# An antibody Fv against a STAS/SEC14 domain-containing protein

The starting design is an antibody Fv that sits against a STAS/SEC14 domain-containing protein from Bacteroidota. Nothing here comes from experiment: every structure and outcome is computed.

Target sequence: MTTHKVYSTHFDSELDSVISIWKGYSTSIQFREGTEEMLGIIESNRTQKVLVDLKEMVLIGKDDQEWMDRSFLPSAIEKGMKIVAVVQPDYYFNKVAVESIVYKINQQLLTVNFFKTIEDARVWLKNEK

Starting design: VH: QVQLQETGGGLVQPGGSMKISCVTSGFTFSDYGMSWVRQSPGKGLEWVAEIEPEANDYTTYYAPSVKGRFTVSRDDSQNMVYLQMNNLRAEDTGIYYCAQQSGYYFPLSYWGQGTTVTVSS VL: DIVLTQTPLTLPVSPGQRATISCRASQSVTGFFFIRLNWYQQKPGQPPKLLVHAAAILQSGVPARFSGSGSGTDFTLTIHPVEPEDFATYYCQQTRSLTDTFGGGTKLEIK

Here is the predicted structure of the unmutated complex.
């Protein structure tokens, strides 16, 4: 029996970016494991750029989202992450006017930009320094 | 058709205990978080508790006003969510709604009709 | 806890006019991925009904005369034009923190 993976993460050398694609329903364990894999790839490639594709992602819990904000993001920034492109579901992107968000954590800045398609996110990341 | 129905409300003395229930149908219950929200005259809506699905380890959260006194639980085989209320106070009086959570931002998409809990001597 | 302050408490309007209801949060309700601010309508004797989620997304079946906007700490619900069935109490809700909170409500009344 083949089970569907809820995430796939790899380093894209052309974009100098970590690419993380999420599909379907993730458990808290799968979410934490996938984000830890992302951290490892960020660290090993010393990359500043991350693409997170949530287009087909269904749900993660409140505690997992809080953990991401309080634990994952500071760790990723410490390891060099500065720029994140987020691909959002169509039902959200077409309805919500969202500008780029800049987070400041421990005097370091994280820029987050949002996209309808992975193709648009890739174009944006290619042009970021 | 999504349906939620609360039962088990009534009159209870201060310091007493009560368990209320919510039976659901018309959706895959095990995929959704469930919340309890209460409403009293003069206080509007107050979120009370929630329980996430099995995929999120049935994690529970409570409003500060009820934490330590109330316990939310669920039975996915029966499509039921429960609220055990202990050490009840007059300020716990109100209409208790169960509601289905959905999405990444946890809106309360569907609500029951509510059951009334009255805490009075 | 994130405190939501709604203004006004009571909003008298005539049918056909624009109604604007404000919700201000004590701290940002924008999460990393999504804005976590929702709006509900409640008529007497009925449970609340979800109108808007993620600040601006209309729930299925909600008329286009309703719209939501805002980000960070400042949000609005606009009804234009107001119809007779819209006279009700409106609540905002945040789900950014682990503990949800509601605003105090705004009663839309016929002028």
């Amino acid at each position: 029996m083949t089970t569907h993976k809820v995430y796939s993460t790899h380093f894209d050398s052309e974009l100098d970016s970590v690419i993380s694609i999420w599909k379907g329903y993730s458990t808290s364990i799968q979410f934490r494991e996938g984000t830890e894999e992302m951290l490892g790839i960020i660290e090993s490639n010393r990359t500043q750029k991350v693409l997170v594709d949530l287009k087909e992602m269904v749900l993660i819990g409140k505690d997992d989202q809080e953990w991401m904000d309080r634990s994952f993001l500071p760790s990723a920034i410490e390891k060099g992450m500065k720029i994140v492109a987020v691909v959002q579901p169509d039902y959200y992107f077409n309805k919500v006017a969202v500008e780029s968000i800049v987070y400041k954590i421990n005097q370091q800045l994280l820029t987050v930009n949002f996209f309808k398609t992975i193709e648009d996110a890739r174009v944006w990341l290619k042009n970021e320094k | 058709q999504v349906q939620l129905q609360e039962t088990g409300g009534g009159l209870v003395q201060p310091g007493g205990s009560m368990k209320i229930s919510c039976v659901t149908s018309g959706f895959t219950f095990s995929d959704y978080g469930m919340s309890w929200v209460r409403q009293s005259p003069g206080k509007g809506l107050e979120w009370v508790a929630e329980i996430e699905p099995e995929a999120n380890d049935y994690t529970t959260y409570y409003a500060p006003s009820v934490k330590g006194r109330f316990t939310v639980s669920r039975d996915d085989s029966q499509n039921m969510v429960y609220l055990q209320m202990n050490n009840l106070r007059a300020e716990d009086t109100g209409i208790y709604y169960c509601a289905q959570q959905s999405g990444y931002y946890f809106p309360l998409s569907y609500w029951g009709q509510g059951t009334t809990v009255t805490v009075s001597s | 806890d994130i405190v939501l302050t709604q203004t006004p408490l009571t909003l008298p309007v005539s049918p056909g006019q624009r109604a604007t209801i404000s919700c201000r949060a004590s701290q940002s309700v924008t999460g990393f991925f999504f804005i976590r601010l929702n709006w509900y309508q409640q008529k007497p004797g009925q449970p609340p009904k979800l109108l808007v989620h993620a600040a601006a997304i209309l729930q299925s079946g909600v008329p286009a005369r309703f719209s939501g906007s805002g980000s960070g700490t400042d949000f609005t619900l606009t009804i234009h034009p107001v119809e007779p069935e819209d006279f009700a109490t409106y609540y905002c809700q945040q789900t950014r923190s682990l503990t949800d909170t509601f605003g105090g409500g705004t009663k839309l009344e016929i002028k």

Numbering runs sequentially along each chain, not by an antibody scheme. Binder residues are marked VH or VL, and unmarked residues are the target's.

CDR-L1 lays VL F32 and VL F33 against hydrophobic residues of the target's strands and a neighbouring helix. In CDR-H3, VH Y104 rests on the M57–L59 loop. VH E50 and VL D100 form salt bridges with K62, while VL R96 pairs with E66 and D69.

## VL F32→L and VL A56→E

What follows from a smaller side chain in CDR-L1 and an acid in CDR-L2?

Result: The variant is predicted to bind worse, and its pose is uncertain. VL F32 lay against L73, Y103, L110 and V112, and VL A56 against V96. Lost ring surface or a charge beside valine could be responsible.

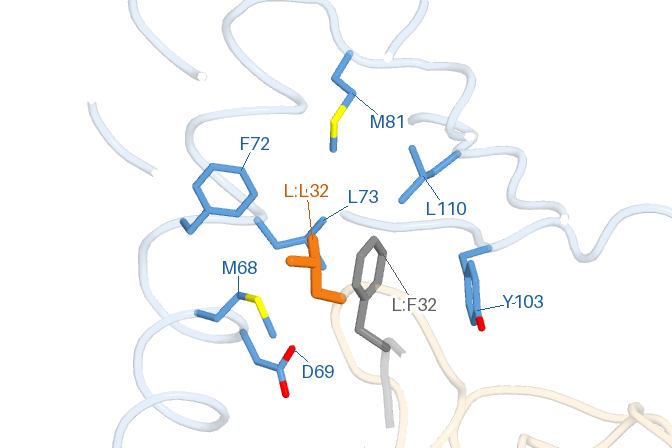
VL F32→L near L73, Y103 and L110, with the old side chain gray, the new one orange and target residues blue. Each close-up shows one of several predicted models, with close polar atoms joined by dashes; only those that persist from model to model count as bonds in the text.

## VH Y104→F and VL F33→L

How does trimming aromatics in CDR-H3 and CDR-L1 play out?

Result: Predicted binding is about the same, so neither edit is kept. The pose shifts. Without its hydroxyl, VH F104 loses hydrogen bonds to the M57 and V58 backbone but reaches L54 and I60. VL L33 keeps M68 and trades L54 and V86 for L73. Gains and losses may cancel.

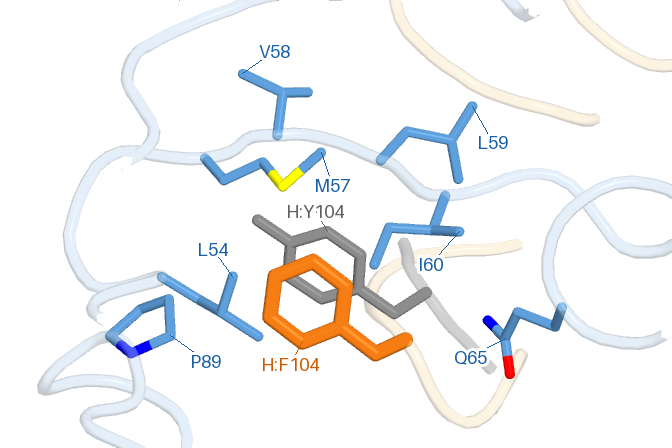
VH Y104→F beside M57, V58 and L59.

## VH G103→N and VL F33→D

Do polar side chains suit these CDR-H3 and CDR-L1 sites?

Result: The modelled interaction gets weaker, with no reliable pose. VH G103 only grazed L59, whereas VL F33 nestled against L54, M68 and V86, where burying an aspartate would probably be costly.

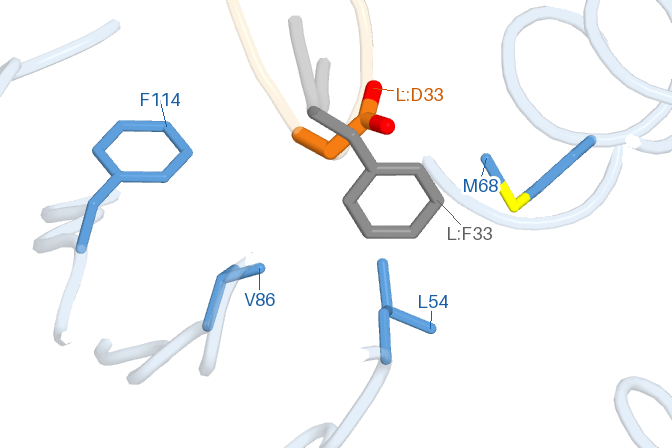
VL F33→D near L54, M68 and V86.

## VL T30→F

What does another aromatic ring do in CDR-L1?

Result: It is predicted to bind more tightly, and this becomes the best design so far. The threonine had no lasting contact, while VL F30 covers I101, Y103 and F114, plausibly burying more of the greasy strand surface. VL F32 moves from L73 and V112 toward F31, I60 and Q65.

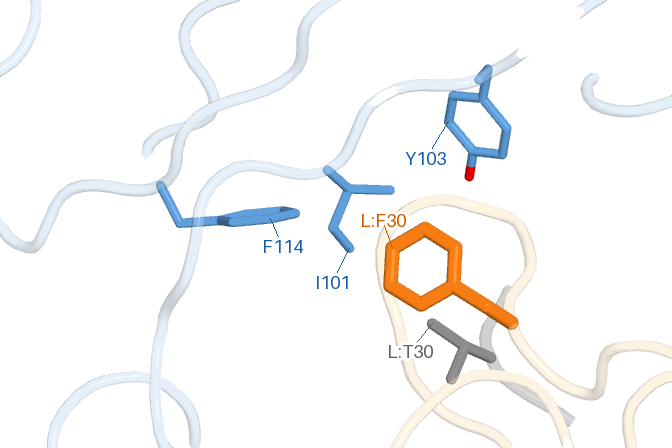
VL T30→F with I101, Y103 and F114.

## VL F32→R and VL D100→W

What if CDR-L1 gains a charge and CDR-L3 loses one?

Result: The pair is predicted to destabilize the complex greatly, and no dependable pose emerges. Arginine replaces a ring lodged among F31, M57, I60 and M68, and tryptophan cannot make the salt bridge from VL D100 to K62. Either could hurt.

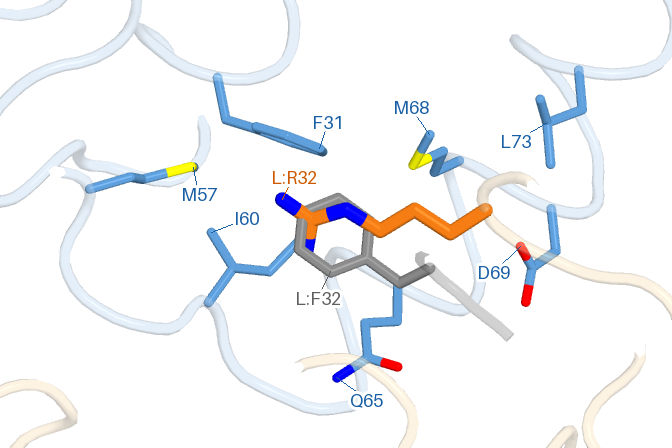
VL F32→R near F31, I60 and M68.

## VH Y105→M and VL F32→T

Can methionine and threonine stand in for rings in CDR-H3 and CDR-L1?

Result: The variant is predicted to bind more weakly. VH M105 loses the tyrosine's contact with Y92. VL T32 adds a hydrogen bond to D69 but packs only against M68, so the new bond seems not to repay the lost packing.

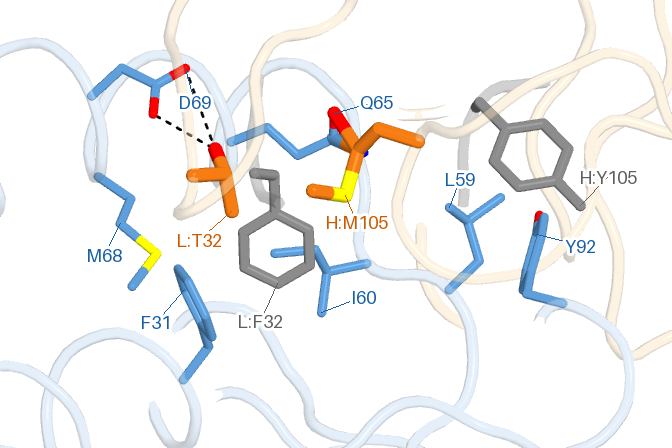
VL F32→T and VH Y105→M near M68, D69 and Y92.

## VL F30→D and VL F32→E

How do acids fare at these CDR-L1 positions?

Result: Predicted binding is far worse, and the model cannot place the Fv with confidence. The rings covered Y103 and F114 on one side and F31 and M68 on the other. Carboxylates would likely shed water there without finding a compensating charge.

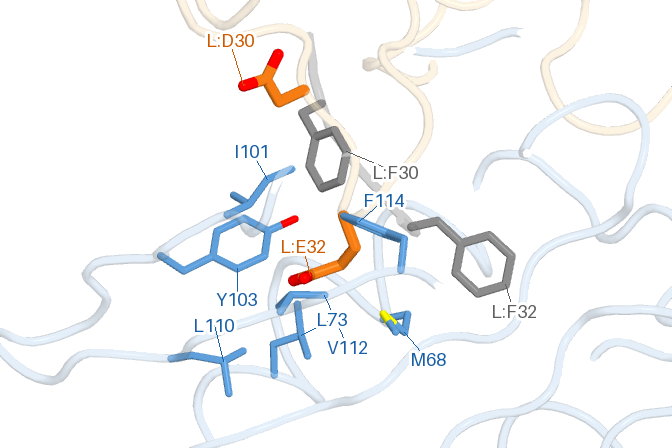
VL F32→E and VL F30→D, laid onto the earlier design's pose, near M68, Y103 and F114.

## VH Y104→F and VL F34→Y

What happens when CDR-H3 loses a hydroxyl and CDR-L1 gains one?

Result: The modelled interaction gets stronger, and both edits carry forward. VL Y34 leaves P89 and Y92 to hydrogen-bond with Q88 and rest on F114. VH F104 exchanges V58 and P89 for L54 and M57, keeping its backbone bond to Q65. Each ring may suit its surroundings better, but their effects cannot be separated.

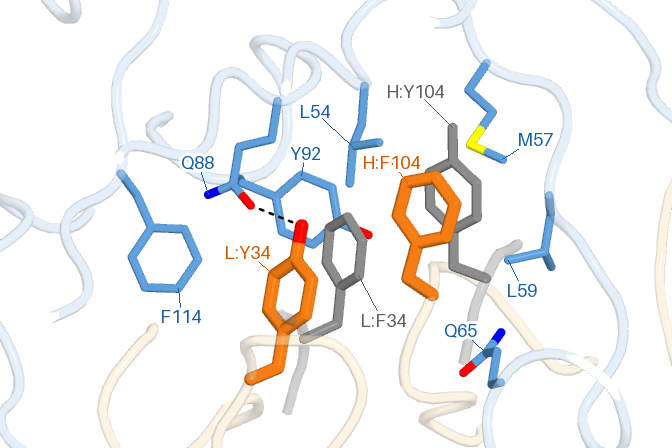
VH Y104→F and VL F34→Y with L54, M57, Q88 and F114.

## VL R96→Y

How does tyrosine compare with arginine in CDR-L3?

Result: It is predicted to bind much more weakly. The salt bridge with D69 disappears, and the ring hardly reaches that residue. This acidic stretch of helix appears to want a positive partner.

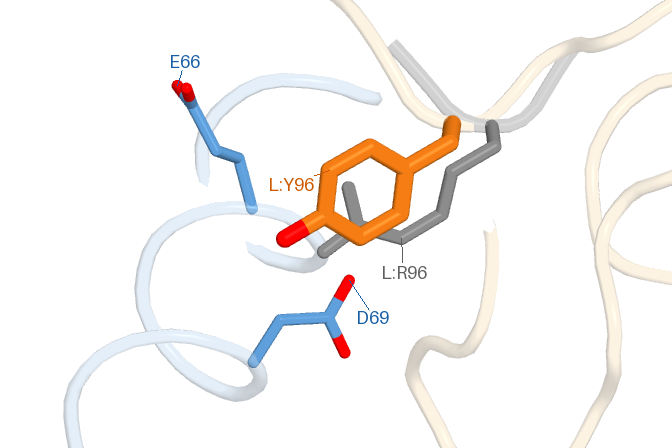
VL R96→Y beside E66 and D69.

## VH S102→D and VL R36→K

What comes of an acid in CDR-H3 and a shorter base in CDR-L1?

Result: These edits are predicted to stabilize the complex, and both join the best design so far. VH D102 touches Y91, where serine had no steady partner, and VL K36 preserves the hydrogen bond to Q65. Framework residue VH Y61 also engages D63 more fully. The added contacts may help, though neither edit is tested alone.

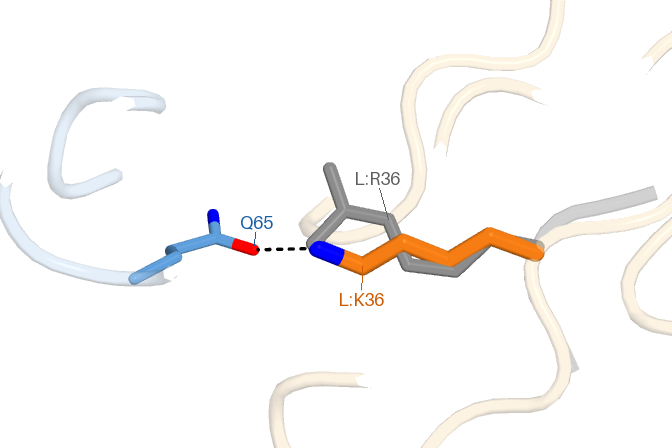
VL R36→K beside Q65.

## VH E54→K and VH N56→L

How does CDR-H2 respond to a charge reversal and a hydrophobic swap?

Result: The variant is predicted to bind worse. Neither VH E54 nor VH K54 holds a target contact. VH L56 packs along L59–G61 but cannot make the asparagine's hydrogen bond to the L59 backbone, a plausible cost. VH E52 also slips off G61.

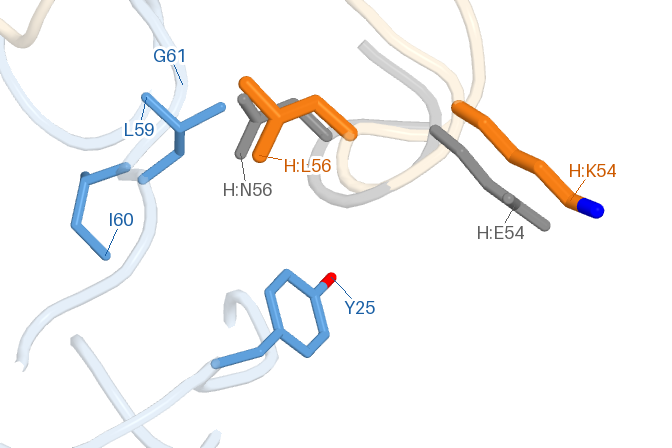
VH N56→L and VH E54→K near L59, I60 and G61.

## VH A55→L and VH N56→L

What do adjacent leucines do in CDR-H2?

Result: The modelled interaction weakens. VH L55 stays on Y25 and adds a backbone hydrogen bond to it. Again, though, the bond from VH N56 to L59 and the contact of VH E52 with G61 vanish, which may matter more.

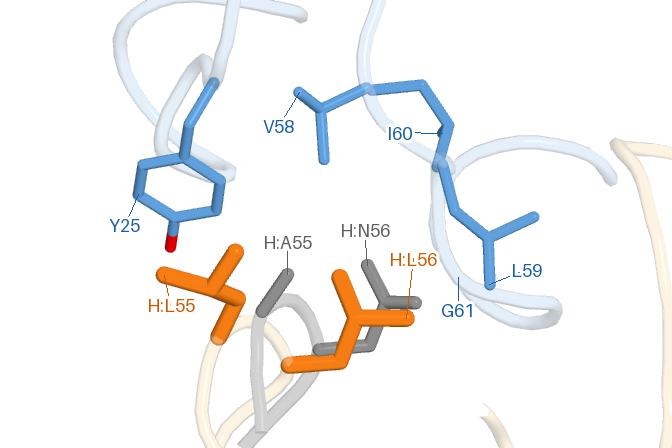
VH N56→L and VH A55→L near Y25, L59 and G61.

## VL R96→Y, with VH D102 and VL K36 present

How does this edit behave in the updated design?

Result: It is predicted to bind worse, though by less than before. Tyrosine now packs against D69, and VL L98 reaches E66, but neither seems to replace the salt bridge.

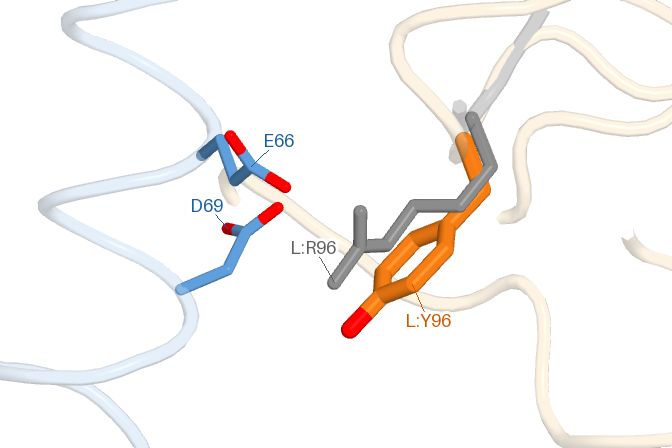
VL R96→Y near E66 and D69.

## VH A55→L

What does this CDR-H2 leucine do alone?

Result: It is predicted to destabilize the complex. It retains Y25 and gains the backbone bond, while VH Y61 loses part of its hold on D63. Other contacts appear elsewhere, so the contacts give no clear explanation.

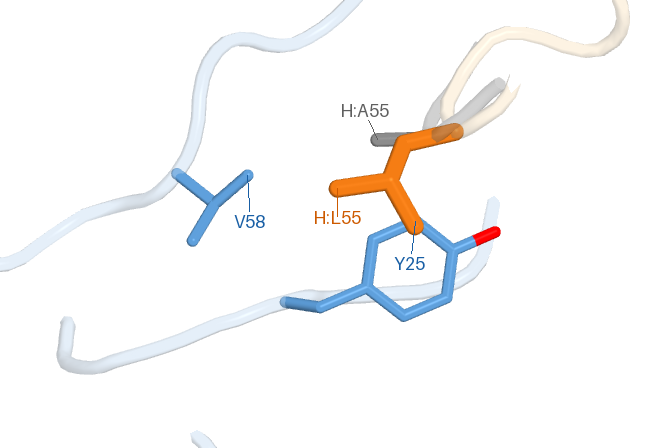
VH A55→L beside Y25 and V58.

## VH F104→V and VL F32→W

What if one phenylalanine shrinks and another grows?

Result: The modelled interaction gets far weaker. VH V104 keeps L59 but gives up L54, M57 and Y92, whereas VL W32 retains most of the old ring's partners. The smaller CDR-H3 side chain is the likelier cause, although strain from tryptophan is possible.

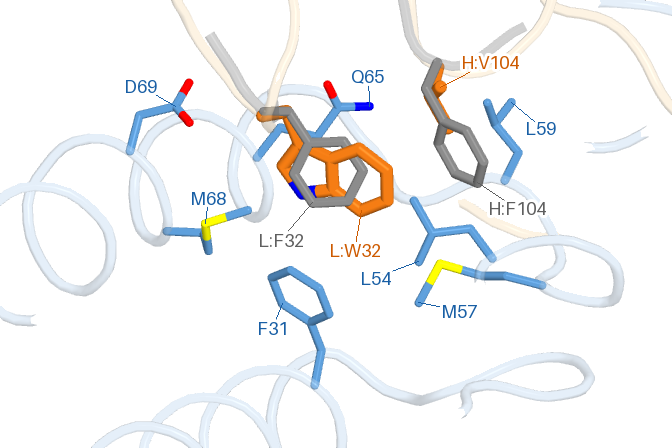
VL F32→W and VH F104→V among F31, L54, M57 and L59.

## VH N56→L and VL R96→Y

How do these CDR-H2 and CDR-L3 edits combine?

Result: Together they are predicted to bind far worse. The hydrogen bond to L59 and the salt bridge to D69 both go, and VH F106 leaves L59. The drop exceeds that of VL R96→Y alone in this design, suggesting that VH N56 matters too.

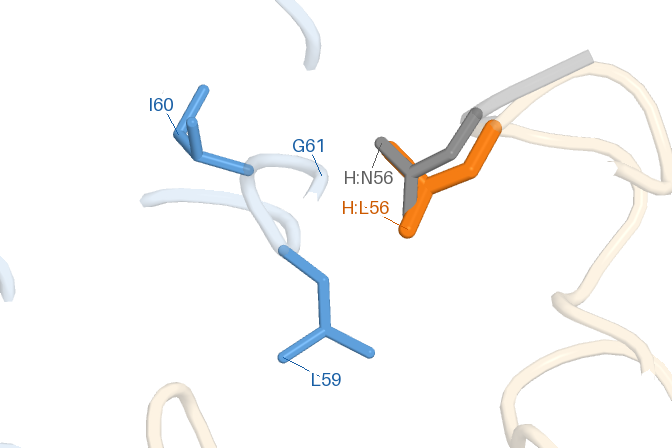
VH N56→L along L59, I60 and G61.

## VL F32→T and VL I35→Y

What does moving an aromatic along CDR-L1 do?

Result: The variant is predicted to bind more weakly. VL Y35 adds I101 to the isoleucine's contact with Y103. VL T32 hydrogen-bonds to Q65 and D69 but abandons F31, L54, I60 and M68. Polar bonds again seem a poor exchange for that packing.

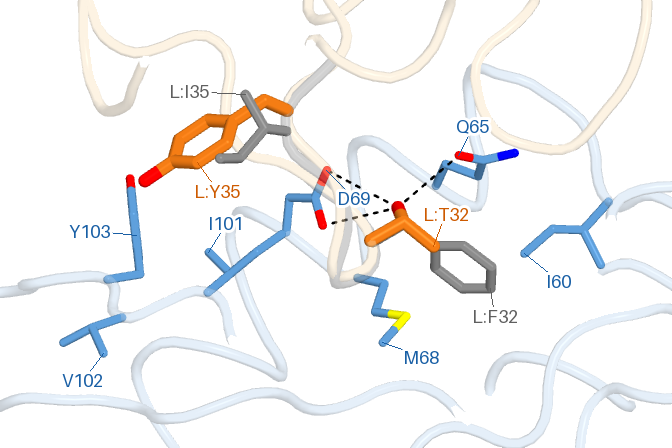
VL F32→T and VL I35→Y near Q65, D69, I101 and Y103.

## What this target wants from a binder

The best design overall carries VH S102→D, VH Y104→F, VL T30→F, VL F34→Y and VL R36→K. It is predicted to bind far better than the start, with a confidently modelled interface.

Final design: VH: QVQLQETGGGLVQPGGSMKISCVTSGFTFSDYGMSWVRQSPGKGLEWVAEIEPEANDYTTYYAPSVKGRFTVSRDDSQNMVYLQMNNLRAEDTGIYYCAQQDGFYFPLSYWGQGTTVTVSS VL: DIVLTQTPLTLPVSPGQRATISCRASQSVFGFFYIKLNWYQQKPGQPPKLLVHAAAILQSGVPARFSGSGSGTDFTLTIHPVEPEDFATYYCQQTRSLTDTFGGGTKLEIK

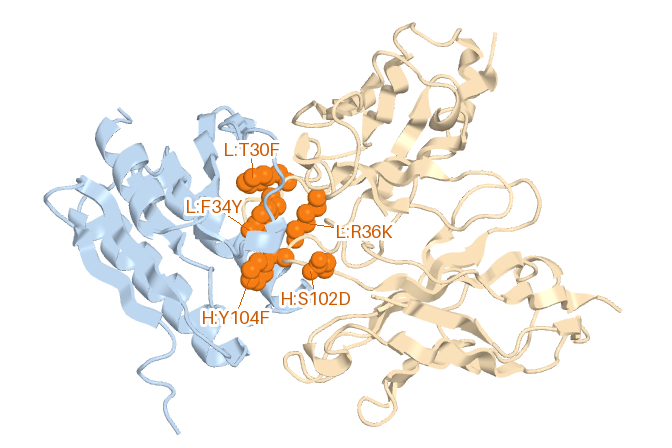
The whole final complex, with the target pale blue, the binder pale orange and side chains that differ from the start as orange spheres.

The predictions favor aromatic rings over the target's hydrophobic surface. VL F30, the only gain traced to a single edit, ends up on L73, Y103, I105 and L110. VL F32 sits against F31, I60 and M68, VL F33 against V52, V84 and V86, and VH F104 against L54, M57 and L59.

Around this core, they favor matched polar partners: arginine at VL 96 for D69, acids at VH 50 and VL 100 for K62, asparagine at VH 56 for the L59 backbone, tyrosine at VL 34 for Q88, and a hydrogen-bond donor at VL 36 for Q65.

They disfavor charges at VL 30, 32 and 33, small side chains at VL 32 and VH 104, leucine at VH 55 or 56, and tyrosine at VL 96. Most of these preferences are inferred from paired edits, so they are less certain than those tested alone.